User: What surface of the target, a bacterial START domain-containing protein, does this 67-residue minibinder cover?

Target: MSFGKGVKSQNLLDSLHVEDGWIINNILDDGTHFYTKNIKALNQVAVKVSQVTNIFPKYIKSVVMDLDKYGEFLSNSNTMSSSILFLAEEYVDGYQHIRVSLPFFSDRRYCFRMFDQDLPLDSSGAFVEWFLLDENLEYANFLKQNNPEATYINIGSGAWSAKVIDSSRYDISYRLIMDPGGAIPDFLIQKINSISIINLFHDVMSEAKRRATF

Starting binder: MTLEEYLEIINKDPEMKKAYDELLEYFREKAGLDDEDIEGGKFEDKFRELAKFVIEEVRKRRRARRQ

Predicted complex (target, then binder):
Amino acid sequence: MSFGKGVKSQNLLDSLHVEDGWIINNILDDGTHFYTKNIKALNQVAVKVSQVTNIFPKYIKSVVMDLDKYGEFLSNSNTMSSSILFLAEEYVDGYQHIRVSLPFFSDRRYCFRMFDQDLPLDSSGAFVEWFLLDENLEYANFLKQNNPEATYINIGSGAWSAKVIDSSRYDISYRLIMDPGGAIPDFLIQKINSISIINLFHDVMSEAKRRATF
Amino acid sequence: MTLEEYLEIINKDPEMKKAYDELLEYFREKAGLDDEDIEGGKFEDKFRELAKFVIEEVRKRRRARRQ
């Protein structure tokens, strides 16, 4: 059991899963829906992206869990590094560093714990969930030696879910919240986050489709 | 302070103007905003907030560099 590490981030998953409060902000030309939700506990905005697909959730799960392969399929792979820190029986701990080349923004980095599960056929639910880990616990020594100038994000969580539409279609969603820290204007954060989550979602779905056809 | 007043400060300061222009260009490229969205009145409160942020950050960093 973690010593309180990630407790705040783990509690955020419940807020992400509650359906009340999600407000649609945009529908893209390809049918991708983008939503926001105010999370009062953090005074922050969570984001959700969803799309109906005929890709089975197991292929999407396999892509999301391939942390060491993100550099091979993400369109922004030259600005993000992603690696496995520890592979346990029931979870994987990962590390990501995001290069930021904007004025006043430092790079971002975080360690996270990620869980997956197989959904039974014709079942709805989350198939991947993650939460950010405390920088001062298990990986503190690693962080001293890896990107120490980057801003650590201590609080955040996310979930990939499937909702069964019928025997061949699923409404796939990705929900997340992160507390980015700093004095960044809210509308700028929201725009950057919306672009980032939409691009990640599309990259994952594209790779999952590739895996499902081969 | 109004957006116009903030922009007068920014436009007279090369460091502020460079930073503000870089943030706008990123915002335009990544968010899909066109010149009408940025220069029209529709987002004035948000761009006032951005301009204020740029001014405050440059001033804060100048103070830190002189320490």

Reply: It covers a mostly hydrophobic patch, formed by target loops carrying L102, P103, F104 and P185 and a helix carrying F187, L188, K191, I192 and I195. Binder helices 2 and 4 lie against it. Every structure and outcome here is computed, not measured.

User: Each trial changes the parent sequence, the best binder so far. Would A19V make the complex more or less stable?

Reply: Less stable, by prediction. A19 in helix 2 sits against target P103 and F104, and with valine no reliable pose emerges. The branched side chain may need more room than this spot offers.

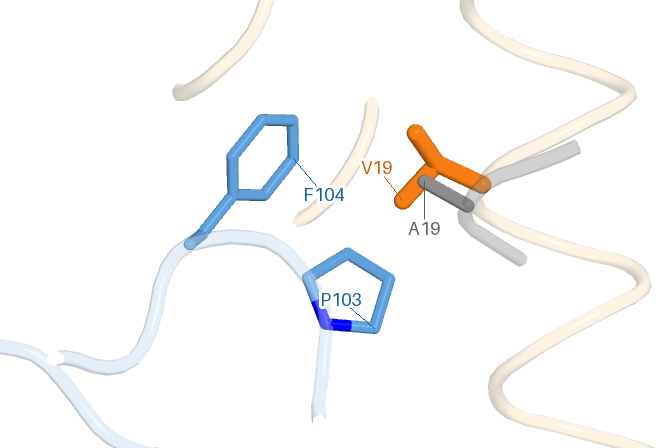
A19V beside target P103 and F104, with the old side chain gray, the new one orange and target residues blue. Throughout, dashed lines are the polar contacts of just the one model drawn; some don't hold up in repeat predictions, and the text doesn't count them.

User: Is L23Y with K46Q bad news for binding?

Reply: No, it's predicted to be good news, and this becomes the parent sequence. In helix 2, Y23 keeps leucine's contacts with target L102 and P103, trades F104 for L188, and hydrogen-bonds to the P103 backbone. Q46 in helix 4 only grazes target F187, where lysine rested. Tyrosine's ring and hydroxyl plausibly help, though the changes arrive together.

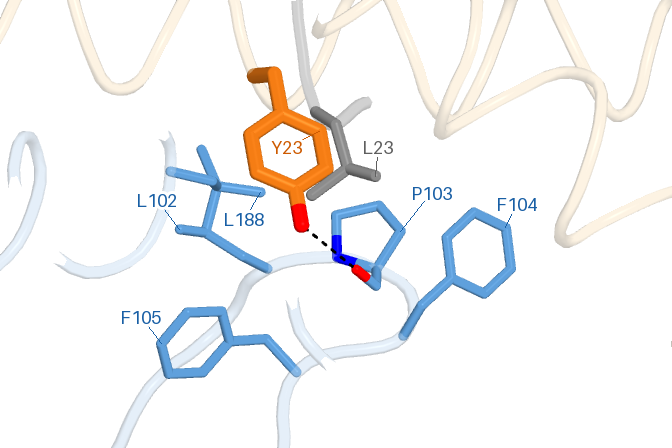
L23Y among target L102, P103, F104 and L188.

User: Is Y26W with E49D enhancing, neutral or detrimental for affinity?

Reply: Enhancing in the prediction, so both are carried forward. Y26 in helix 2 touches target L102 and I192; the broader tryptophan adds L188, K191 and I195, probably covering more nonpolar surface. The shorter D49 in helix 4 leaves target F187, while binder F27, F43 and F47 gain contact with it.

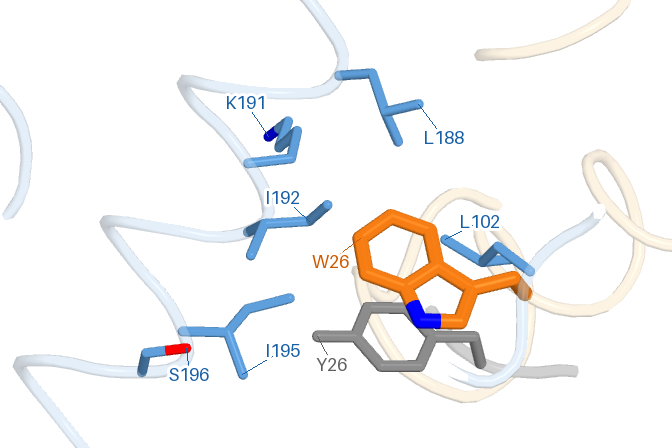
Y26W with target L102, L188, K191, I192 and I195.

User: What would L33E and F43Y do to the stability of the complex?

Reply: They are predicted to lower it. Both are binder loop positions. E33 turns a faint contact into a salt bridge with target K191, but Y43 loses phenylalanine's hold on F187, and binder F47 lets go too. An exposed charge pair may not repay lost hydrophobic packing.

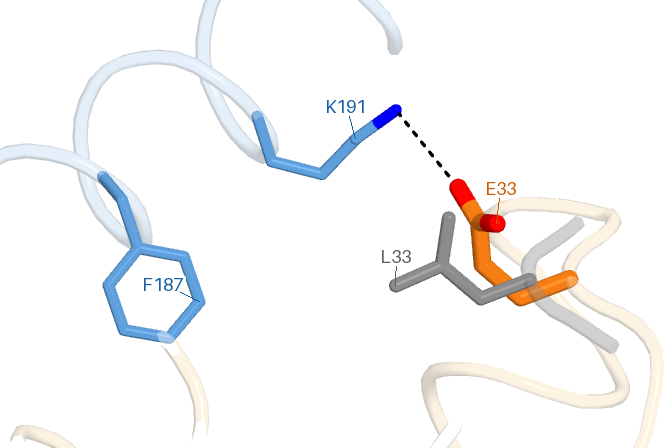
L33E near target F187 and K191.

User: Are E57W and R61V bad news?

Reply: Yes, very bad news for predicted binding. Both original helix 4 residues lean on target F104, and the variant has no dependable placement. Tryptophan might crowd the loop, or valine fall short of it.

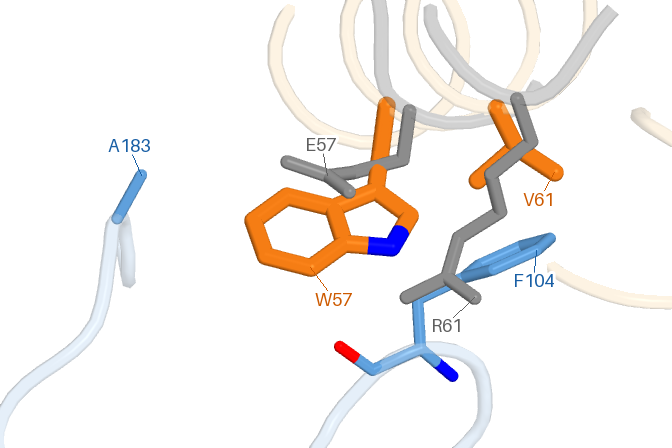
E57W and R61V near target F104 and A183.

User: How would you classify E4A with K30L?

Reply: Detrimental to computed affinity. Position 4 in helix 1 stays clear of the target, and position 30 in helix 2 only brushes target I195 as either residue. Binder F27 loses target L188, but the changed residues' own contacts don't explain the decline.

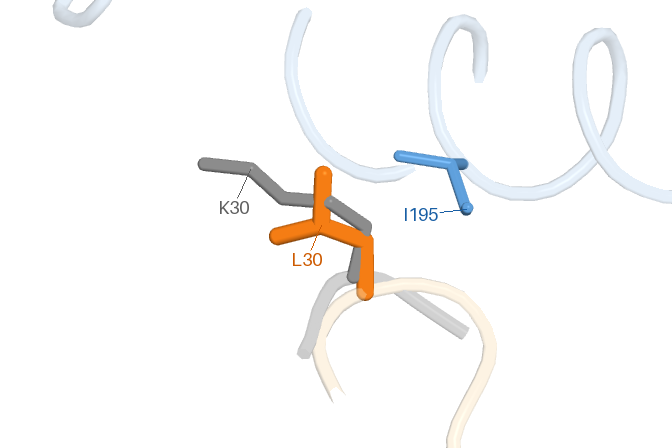
K30L beside target I195.

User: With Y23R and E57P, is the complex more or less stable?

Reply: Far less stable in the model, with no trustworthy pose. Arginine puts a charge where Y23 meets target L102, P103 and L188, and proline probably disrupts helix 4 where E57 meets F104. Either could be responsible.

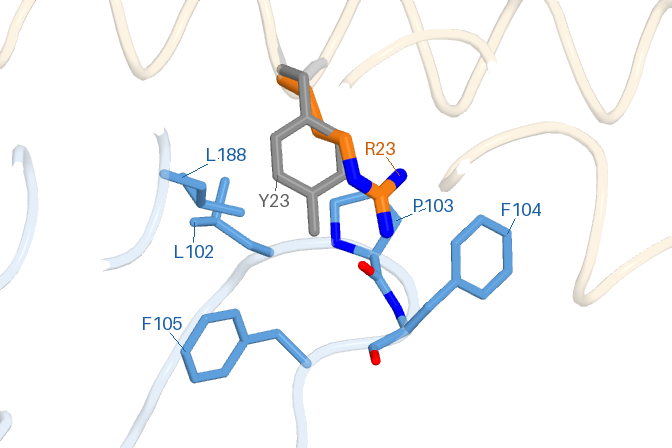
Y23R, laid onto the parent's pose, near target L102, P103 and L188.

User: Do D35E and Q46E spell trouble for binding?

Reply: They are predicted to be neither good nor bad, so the parent sequence stays. Position 35 in helix 3 makes no lasting target contact either way. Q46 lies against target F187 in this parent, and the similarly shaped glutamate does likewise.

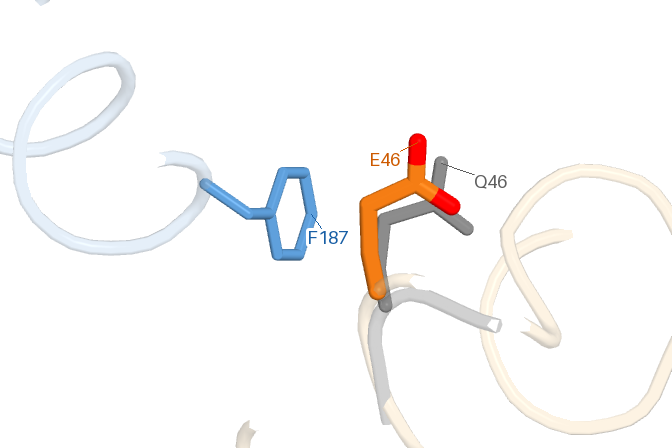
Q46E beside target F187.

User: Enhancing, neutral or detrimental: Y23E with F27I?

Reply: Strongly detrimental, by prediction, leaving the pose uncertain. Helix 2 gives up two rings: Y23 at the target's P103 loop, and F27 against F187, L188 and K191. A carboxylate probably suits the nonpolar surroundings poorly, and isoleucine has less reach.

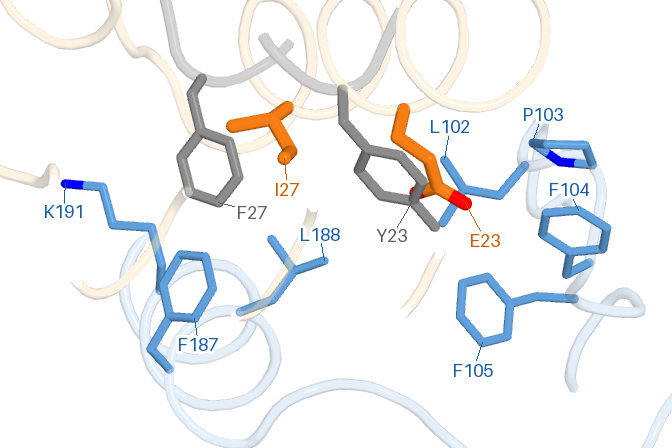
Y23E and F27I with target L102, P103, F187, L188 and K191.

User: Would R61F alone leave the complex more or less stable?

Reply: More stable, as modelled, and it joins the parent sequence. Both side chains touch target F104 from helix 4, but an uncharged ring likely makes the better partner for that phenylalanine. Binder E15 also gains F104 and L33 settles on F187, although binder F53 leaves F104.

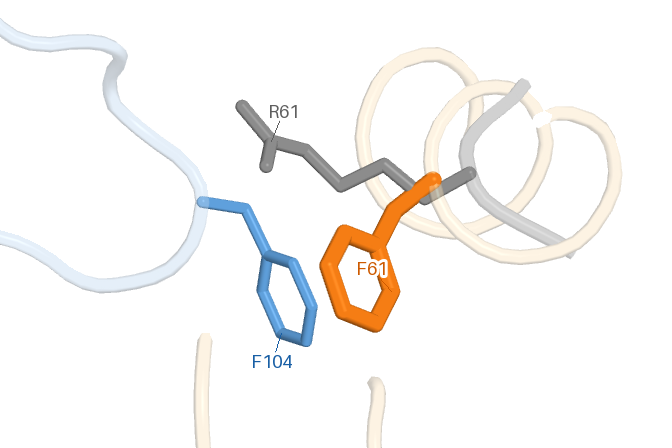
R61F beside target F104, with the old binder laid onto the new pose.

User: Is K30L with F61R bad news?

Reply: Yes, predicted binding suffers greatly. L30 again only skims target I195. R61 still reaches F104, but binder E15 loses it, and L33 and F43 lose F187. The reversal undoes the previous gain, and K30L may add to the cost.

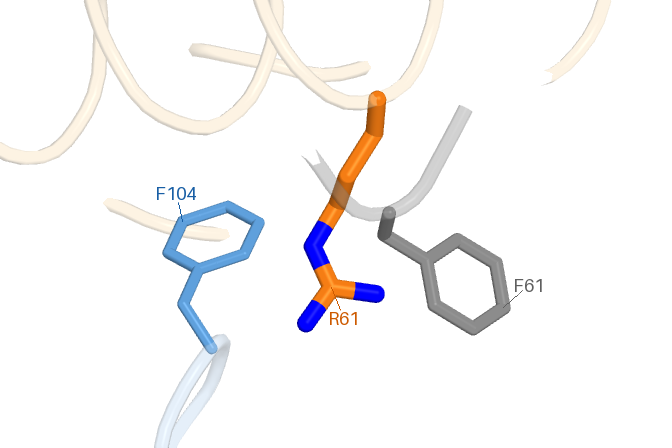
F61R next to target F104.

User: How do F47N and F53W rate for affinity?

Reply: Highly detrimental, computationally. In helix 4, the small, polar N47 abandons target F187. F53 nestles among target F105, A183, I184 and P185, whereas W53 touches just F104 and P185, suggesting that tryptophan is too large for that niche.

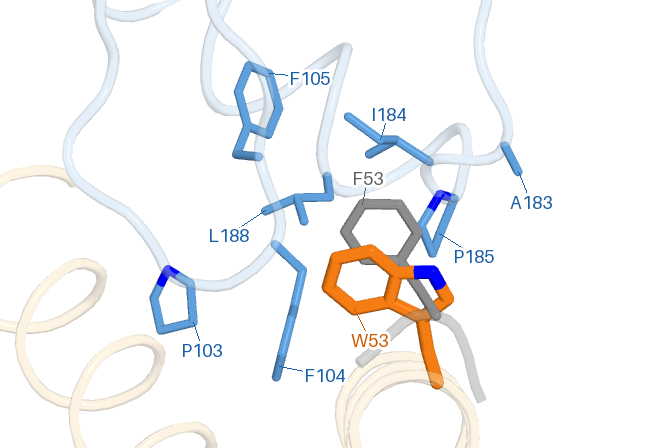
F53W among target F104, F105, A183, I184 and P185.

User: If E22A and L50D went in, would the complex be more or less stable?

Reply: Much less stable, the predictions say, and no clear pose results. Alanine shortens a helix 2 side chain that rests on target P103. L50 in helix 4 only lightly touches target P185 and L188, but a charge so near those nonpolar residues may be costly.

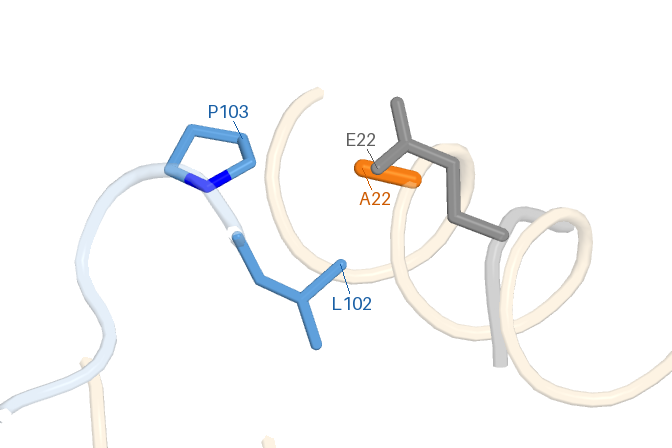
E22A near target L102 and P103.

User: Are F53Y and E57Q bad news for binding?

Reply: No, good news in the prediction, and both enter the parent sequence. Y53 keeps phenylalanine's niche and adds target L188. E57 scarcely meets target F104, while Q57 hydrogen-bonds to its backbone, perhaps because an amide can donate a hydrogen where a carboxylate cannot. Their separate shares are unknown.

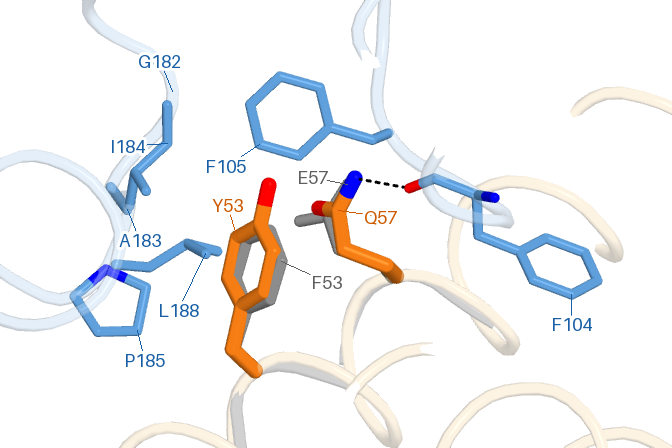
F53Y and E57Q with target F104, F105, A183, I184, P185 and L188.

User: Which class does L50F with Q57D fall into?

Reply: Severely detrimental for predicted affinity, with no convincing pose. The shorter, charged aspartate is unlikely to keep glutamine's bond to target F104, and a ring at 50 may overfill the space by P185 and L188.

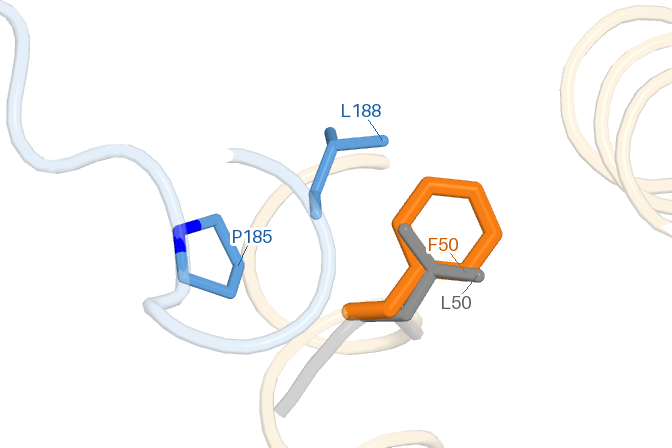
L50F, laid onto the parent's pose, beside target P185 and L188.

User: Would Y23L and Q57E raise or lower the stability of the complex?

Reply: They are expected to lower it sharply. L23 still touches target L102 and P103, and E57 touches F104, but both backbone hydrogen bonds vanish, as does position 23's contact with L188. Binder L50 packs more closely, apparently without compensating.

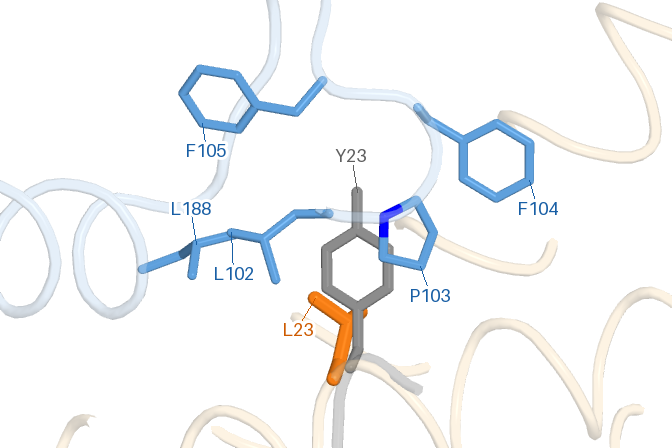
Y23L among target L102, P103, F104 and L188.

User: Is L33A with L50F bad news?

Reply: Yes, very bad by prediction, and the placement is unresolved. Alanine removes most of a loop side chain lying on target F187. Both variants containing L50F fare badly, which fits crowding near target P185 and L188, though neither isolates it.

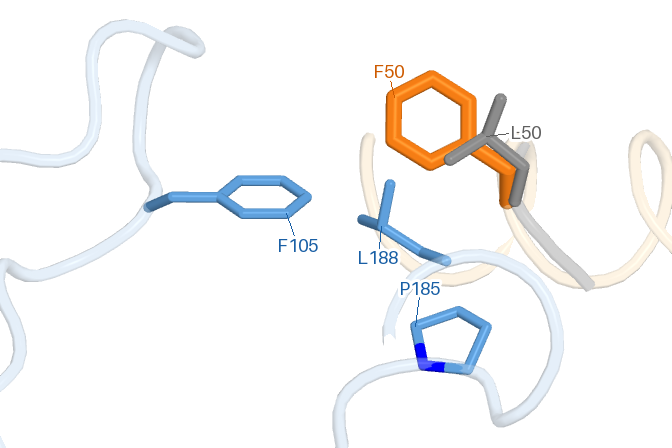
L50F near target F105, P185 and L188.

User: And A31S with F61Y: enhancing, neutral or detrimental?

Reply: Detrimental, as computed. S31 in helix 2 still meets target K191, and Y61 still meets F104, so the contacts leave this unexplained. Each adds a hydroxyl, which may shed water without finding a partner.

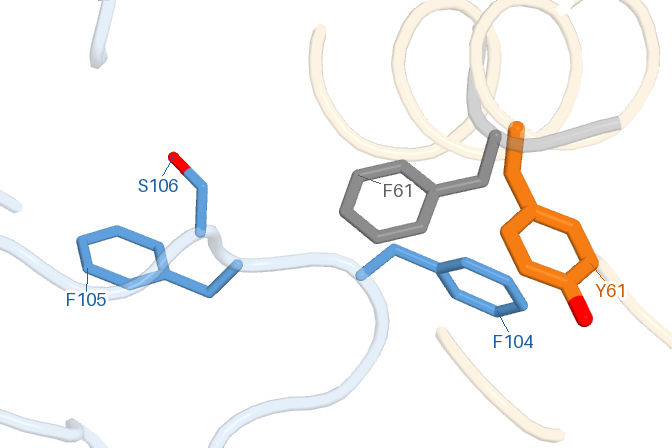
F61Y beside target F104, F105 and S106.

User: Which design is best overall?

Reply: The one carrying L23Y, Y26W, K46Q, E49D, F53Y, E57Q and R61F. Its predicted binding is far better than the starting binder's, and its interface is modelled with confidence.

Its sequence is: MTLEEYLEIINKDPEMKKAYDEYLEWFREKAGLDDEDIEGGKFEDQFRDLAKYVIEQVRKFRRARRQ

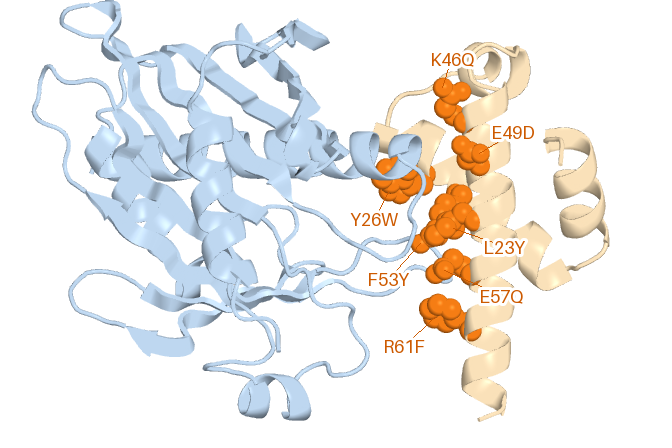
The whole final complex, with the target pale blue, the binder pale orange and side chains that differ from the start as orange spheres.

User: So what does this target want from a binder?

Reply: The predictions favor aromatic rings fitted to its hydrophobic patch. Binder W26 spans target L102 and the helix from L188 to I195, F27, L33, F43 and F47 gather around target F187, and Y53 fills the niche by F105, I184 and P185. Phenylalanine at 61, against target F104, is the one gain traced to a single change. The favored polar groups are those that reach the target's loop backbone: binder Y23 to P103 and Q57 to F104.

The predictions argue against extra bulk at binder position 19 and, less certainly because the changes come in pairs, at 50 and 53. They also disfavor variants with charge at 23 or 50, proline or aspartate at 57, or polar replacements for the residues around target F187 at 33, 43 and 47, even when a salt bridge forms.